# Nanobody mutations at a helical site on a Pseudomonas chemotaxis protein

A lone phenylalanine stood out on the helical face of the target, a Pseudomonas chemotaxis protein, among aliphatic, polar and charged neighbours. All structures and binding effects described here were predicted by computation; none was measured.

Target sequence: MTQKEQQLTELLTLTSRSITHMTAAMTALSFDLLRSNDPGVRSAGTRMISRLEAVSKELDQQWALISELTGVPEPTRADAVEEVQLHSAS

Starting nanobody (VHH): EVQLVESGGGLVQAGGSLRLSCAASGFTFSRKVMTWYRQAPGKEREWVAAIFTRNYAAYADSVKGRFTISRDNSKNTVYLQMNSLKPEDTAVYYCNVLELLSEDEMNEYWGQGTQVTVSS

In silico complex, binder last:
């Protein structure tokens, strides 16, 4: 495997990890929105969750394809979970 | 008719483990987000974890690294594996399902709850 092929593999996995981490953070925030006393905020939470469901399916496909093309194993459930911002309360 | 039935709660010593189950009927998991909440006595119900696909889940900070949510679509069942349990995990745990109807509309369903008690 060439150095360029190794670098491309690393870039793909790092990019997909970054998207996964962002999606996890957005998920935690969206569930906070669903429990708001403000109907407008709850509605925003609903729309976010609908979009995140679609993204989660795309992430599954993305990781499966990366694993098939590169031999890099798909991340575990623990790798898909990221810390939420420390100052946000659930 | 949609029904959610939780099981697996009980009494466990600190440091121990429990696995909760939630069997869902009356719909499929294909357009559903499965969620666990918990409510300790005198406190507001709090979000614990959610699973969107069998491979994608998110967790509250208080349970990260200790709890694992999973789903079995063939059985319409979601699980919450709870490890390294602490007395502060004592609560009624509720299964929650969000049925996504459109971008702007969802139905929300709640189970009856199952008691988890962690003794020190």
């Amino acid at each position: 495997m060439t150095q360029k092929e190794q670098q491309l593999t690393e870039l793909l996995t790092l990019t997909s990890r970054s998207i996964t981490h962002m999606t996890a953070a957005m998920t935690a925030l969206s569930f906070d929105l669903l429990r708001s006393n403000d109907p407008g905020v709850r509605s925003a939470g609903t729309r976010m969750i609908s979009r995140l469901e679609a993204v989660s399916k795309e992430l599954d496909q993305q990781w499966a394809l990366i694993s098939e093309l590169t031999g890099v194993p798909e991340p575990t459930r623990a790798d898909a979970v990221e810390e939420v911002q420390l100052h946000s309360a659930s | 008719e949609v029904q959610l039935v939780e099981s697996g709660g009980g009494l466990v010593q600190a440091g121990g483990s429990l696995r909760l189950s939630c069997a869902a009927s009356g719909f499929t998991f294909s357009r559903k987000v499965m969620t666990w909440y918990r409510q300790a006595p005198g406190k507001e119900r709090e979000w614990v974890a959610a699973i969107f696909t069998r491979n994608y889940a998110a967790y509250a900070d208080s349970v990260k690294g200790r709890f694992t949510i999973s789903r079995d679509n063939s059985k319409n069942t979601v699980y919450l594996q709870m490890n390294s349990l602490k007395p502060e995990d004592t609560a009624v745990y509720y299964c929650n399902v969000l049925e996504l109807l459109s971008e702007d509309e969802m139905n929300e369903y709640w189970g009856q709850g199952t008691q988890v008690t962690v003794s020190s």

Numbering is sequential along each chain, rather than by an antibody scheme. Mutations always belong to the binder.

## Y59W and L98F

Y59 in CDR2 touched target V81, and L98 in CDR3 lay against target F31 and I49. With both enlarged, the mutant ranked lower. W59 kept its contact, but F98 traded target I49 for L34, and binder E108 lost its salt bridge to target R35, suggesting that added bulk displaced CDR3.

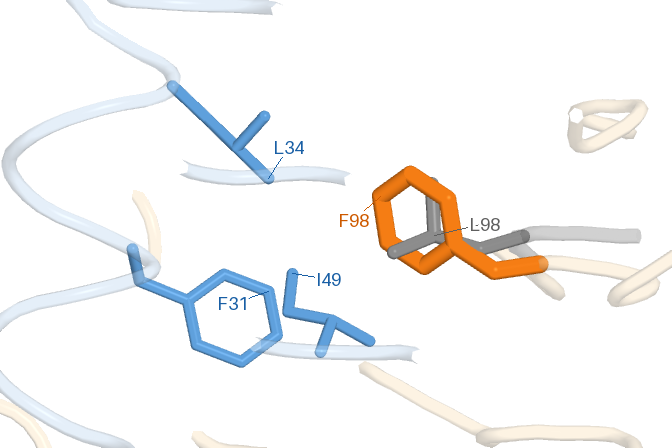
L98F beside target F31, L34 and I49, with the old side chain gray, the new one orange and target residues blue. In every panel, a dashed line is a polar contact in that particular model; the text goes by what most predictions agree on, which may be fewer bonds.

## N55F and Y56K

In CDR2, N55 contacted target D60 and R77, while Y56 hydrogen-bonded to target T27 and the T23 and A24 backbone. Computed binding went down sharply. The pose shifted, and K56 paired with target D60, but F55 found no stable partner. The salt bridge apparently could not offset the lost contacts.

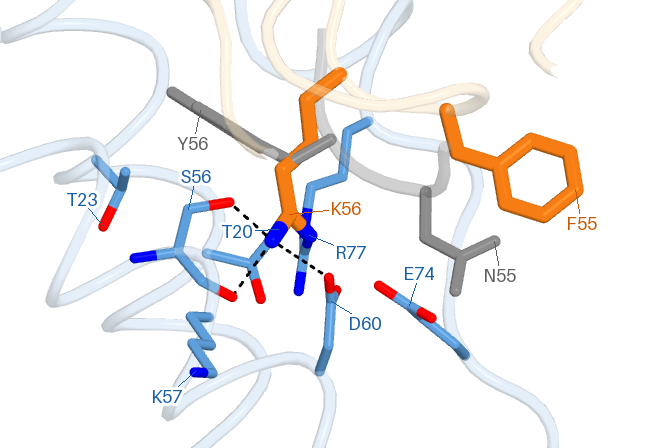
N55F and Y56K with target T23, S56, D60 and R77.

## R31N and D104E

R31 in CDR1 sat near the like-charged target K57, and D104 in CDR3 touched target R47. Predicted binding was essentially unchanged. N31 made no lasting contact, while E104 formed a salt bridge with target R47. Packing lost elsewhere may have cancelled the electrostatic benefit.

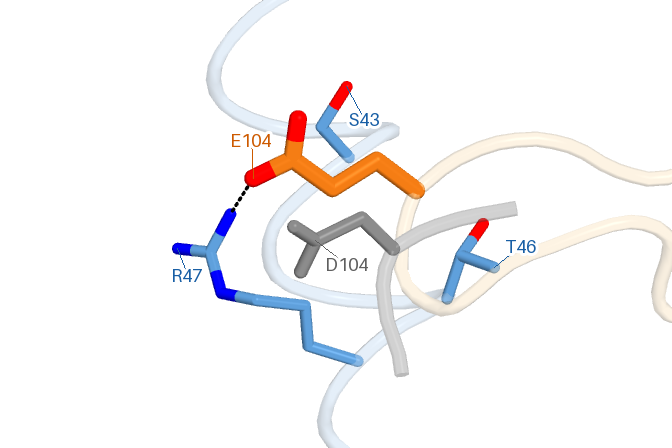
D104E with target S43, T46 and R47.

## R31G and Y56R

This mutant removed the same charge near target K57, along with the tyrosine bonded to target T23, A24 and T27. Its rank scarcely moved. G31 had no consistent partner, whereas R56 reached target D60 and E74, forming salt bridges that plausibly replaced the tyrosine's hydrogen bonds.

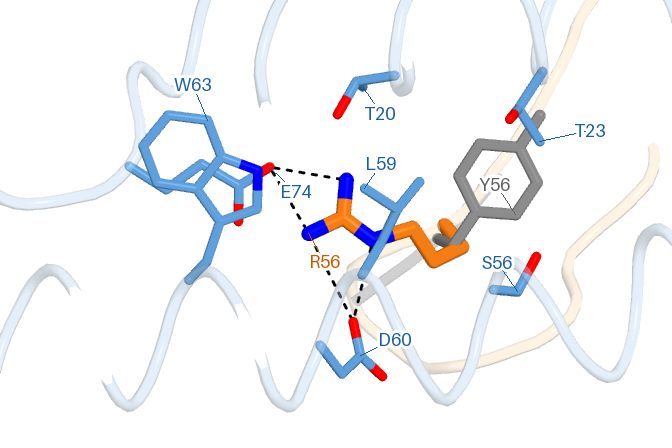
Y56R with target S56, L59, D60 and E74.

## Y56L and A58M

Y56 and its CDR2 neighbour A58 both contacted target T27. Replacing them reduced predicted binding. L56 packed against target T23, A24 and S56 without hydrogen bonds, and M58 reached target A24 and T27. Binder T35 and L98 lost target F31, perhaps because methionine wedged the surfaces apart.

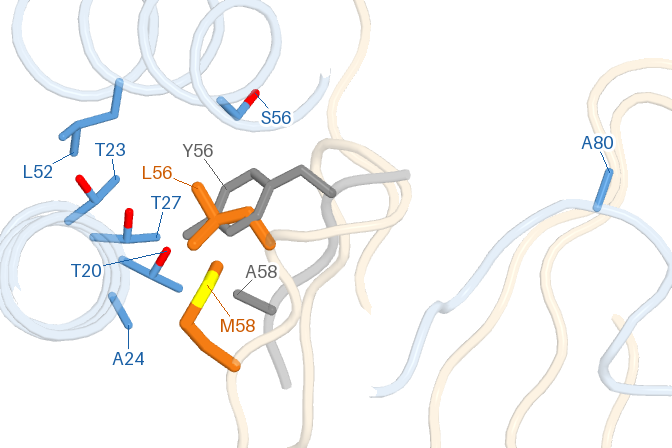
Y56L and A58M with target T23, A24, T27 and S56.

## T35S and Y56L

Y56L was next paired with a shortening of T35, a CDR1 residue resting on target F31. The modelled interface improved, making this the best design so far. L56 again met target T23, A24 and S56, while S35 only grazed target F31. In a shifted pose, binder V33, F52 and N55 gained target F31, I49 and W63, respectively. This hydrophobic packing may explain the gain, which neither mutation could claim alone.

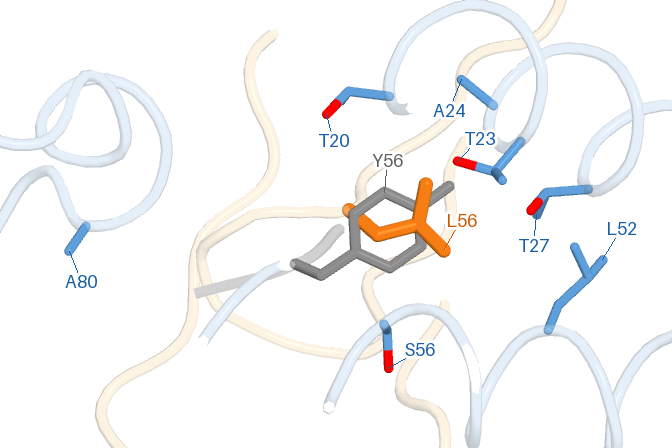
Y56L with target T23, A24, T27 and S56.

## F52N and L100F

On this new background, F52 in CDR2 spanned target T27, I49, L52, E53 and S56, and L100 in CDR3 touched target E53. The mutant ranked lower. It docked differently, with N52 at target F31 and E53, and F100 at target T46 and R47. Asparagine probably could not fill the ring's space.

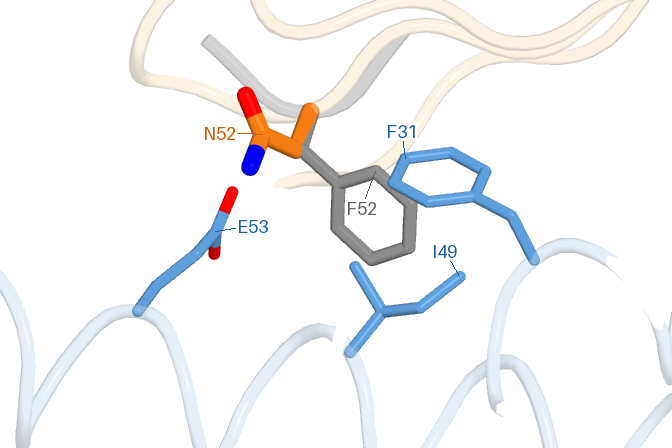
F52N with target F31, I49 and E53, the old binder overlaid on the new pose.

## L56Y and E108I

L56 lay against target T23, A24 and S56, and E108 in CDR3 paired with target R35. Computed binding went down when both were replaced. The pose shifted, Y56 met target T20 and S56 without its earlier hydrogen bonds, and I108 was disengaged. Binder E44 took over the salt bridge, apparently without making up the loss.

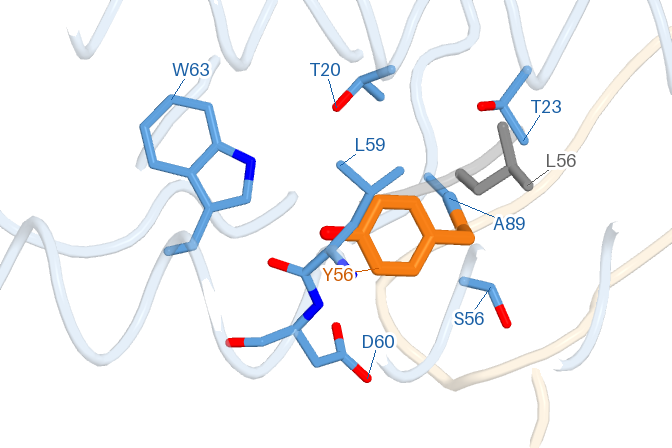
L56Y with target T20, T23 and S56.

## R54Q and A57R

In CDR2, R54 formed a salt bridge with target E74, and A57 brushed target A24 and D79. This mutant ranked higher and was carried forward. Q54 only skimmed target D60 and E74, and R57 target A24 and T76, which explained little. Binder L56 gained target L52, so the benefit may have been indirect.

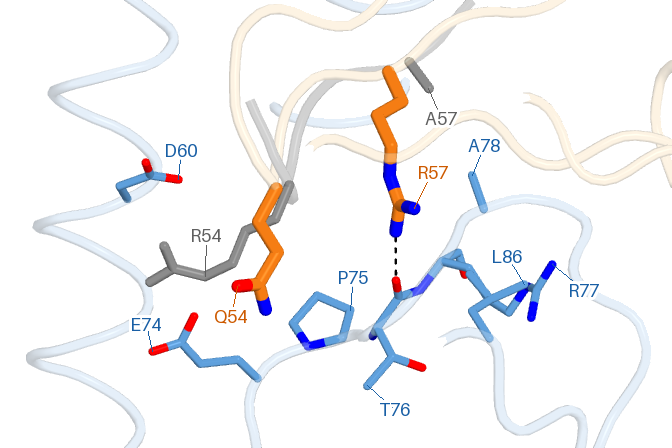
R54Q and A57R with target D60, E74 and T76.

## F52H, Q54H and R57Q

Both lightly engaged new residues were replaced together with F52, which covered target T27 and the helix from I49 to S56. The modelled interface deteriorated severely. In a different pose, H52 kept only target I49 and E53, H54 had no stable partner, and Q57 made glancing contacts. Losing the phenylalanine was again a likely cause.

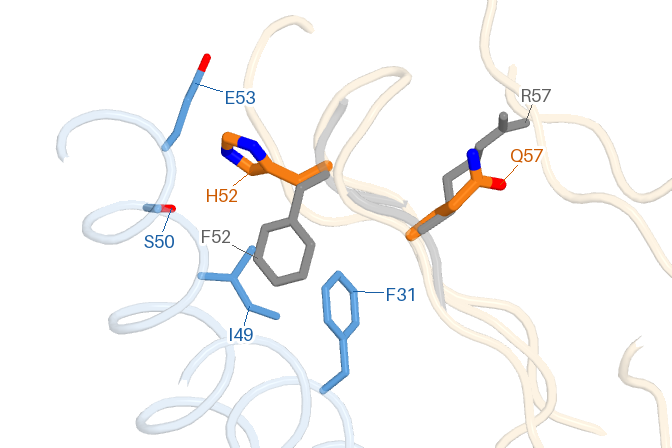
F52H and R57Q with target F31, I49, S50 and E53, the old binder overlaid on the new pose.

## V33R, E103D and D104Q

V33 in CDR1 lightly touched target F31, I49 and E53; in CDR3, E103 paired with target R51 and D104 met target R47. Predicted binding was reduced. R33 gained a salt bridge to target E53, D103 hydrogen-bonded to target R47 and S50, and Q104 made little contact. Losing the bridge to target R51 and binder R31's bonds to target S50 may have outweighed the gains.

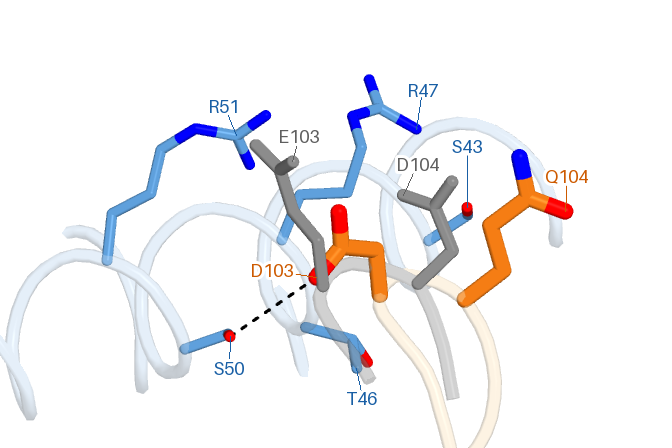
E103D and D104Q with target R47, S50 and R51.

## L100M and M106E

Within CDR3, L100 touched target E53, and M106 target L34 and T46. The double mutant ranked lower. M100 moved to target I49 and S50, E106 kept only target T46, and framework Y37 let go of target R35. A carboxylate probably suited this partly hydrophobic patch poorly.

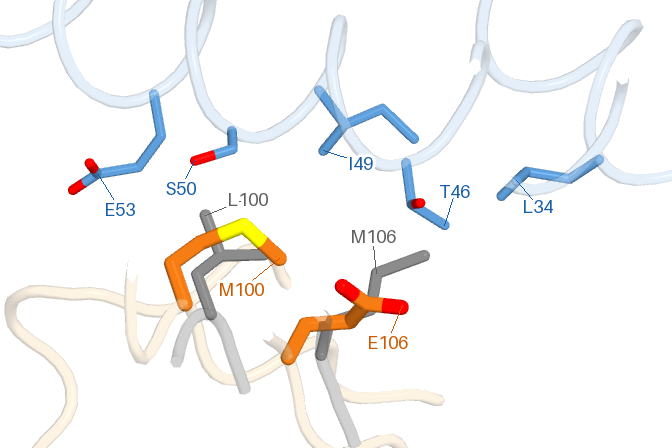
L100M and M106E with target L34, T46, I49 and S50.

## S35N, L56Y and E108D

S35 now rested on target F31, L56's partners included target L52, and E108 paired with target R35. Computed binding went down steeply. N35 kept its contact and Y56 regained hydrogen bonds but missed target L52. Neither D108 nor binder Y37 held target R35, suggesting that aspartate was too short to reach it.

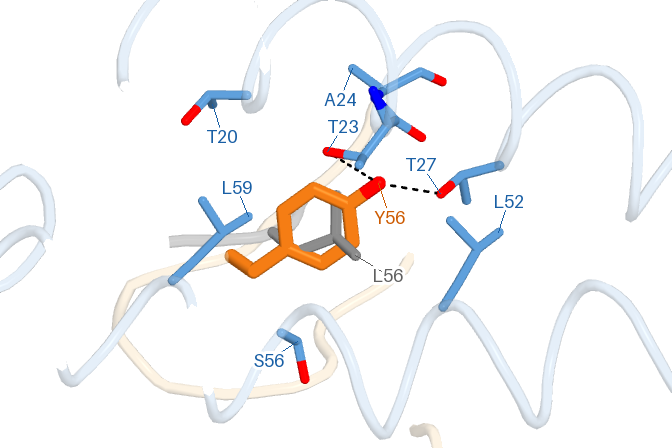
L56Y with target T23, A24, T27 and L52.

## A50P, T53Y and D104N

In CDR2, A50 touched target F31 and T53 hydrogen-bonded to target D60; D104 lay against target R47. Predicted binding improved, and all three mutations were kept. P50 covered target T27 and F31, Y53 hydrogen-bonded to target E53 and leaned on K57, and N104 stayed on target R47. Framework W47 gained a hydrogen bond to target D32. The two new rings plausibly fitted the helices more closely.

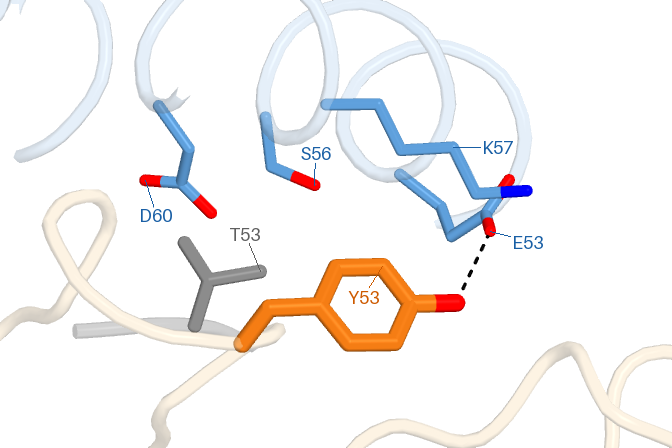
T53Y with target E53, S56, K57 and D60.

## P50A and Y53T

This mutant kept N104 but reverted the proline on target T27 and F31 and the tyrosine on target E53 and K57. It ranked below the best design so far. A50 and T53 resumed their earlier contacts, and binder W47 lost its bond to target D32. The preceding gain therefore seemed to depend on P50, Y53 or both.

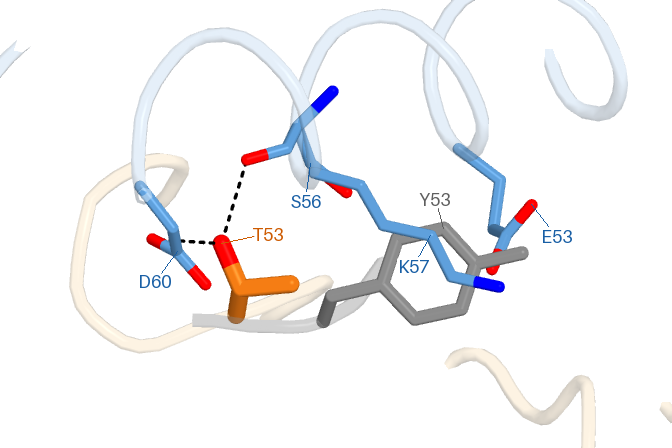
Y53T with target E53, S56, K57 and D60.

## P50A and N55G

The proline was next removed together with N55, which packed against target L59 and W63 and hydrogen-bonded to target D60 and T76. Predicted binding was greatly reduced. A50 retained only target F31, and G55 hardly reached target D60 and R77. The larger drop suggested a role for the asparagine's bonding network, though glycine's flexibility may also have contributed.

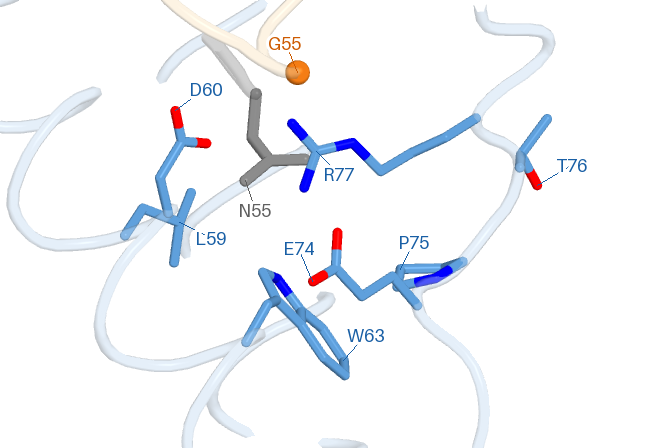
N55G with target L59, D60, W63 and T76.

## P50A and Q54T

Here P50A accompanied replacement of Q54, which by now hydrogen-bonded to target E74 and touched T76. The modelled interface deteriorated. In a shifted pose, T54 turned to target S56 and K57, A50 lost target T27, and framework hydrogen bonds to target D32 and R35 disappeared. The missing proline might have sufficed to explain this, leaving threonine's role uncertain.

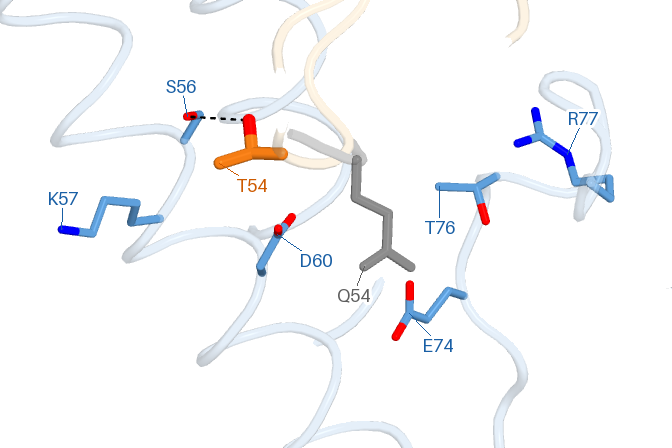
Q54T with target S56, K57, E74 and T76.

## T35S, A50P, T53Y, R54Q, Y56L, A57R and D104N together

The best design overall carried these seven mutations and ranked far higher than the start, with a confidently predicted interface.

Final sequence: EVQLVESGGGLVQAGGSLRLSCAASGFTFSRKVMSWYRQAPGKEREWVAPIFYQNLRAYADSVKGRFTISRDNSKNTVYLQMNSLKPEDTAVYYCNVLELLSENEMNEYWGQGTQVTVSS

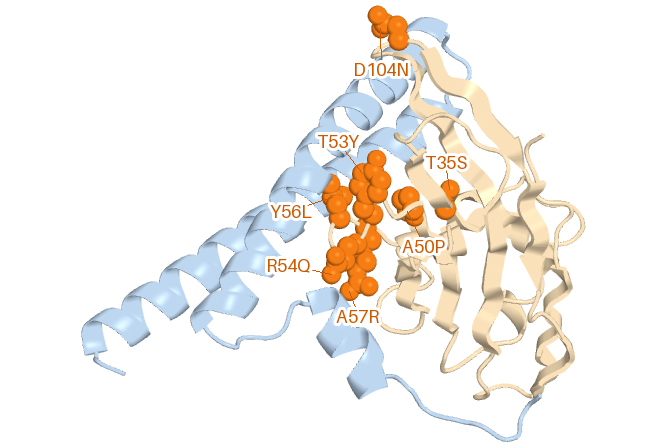
The final complex, with the target pale blue, the binder pale orange and mutated side chains as orange spheres.

The predictions favored a hydrophobic centre, with binder V33, W47, P50 and L98 around target F31, F52 spanning target T27 and I49, and L56 reaching target L52. Small S35 with aliphatic L56, and compact P50 with aromatic Y53, were supported as combinations, as were polar Q54 and basic R57 beside target E74 and D79.

Around this centre, they favored polar side chains of adequate reach: binder N55 at target D60 and T76, binder Y37 and E108 at target R35, and binder E103 at target R51. Mutants ranked lower when they made binder position 52 polar, replaced N55, enlarged 58 or 98, charged 106, or shortened either glutamate, although each change came with others. New salt bridges did not reliably improve predicted binding, especially where existing packing was lost.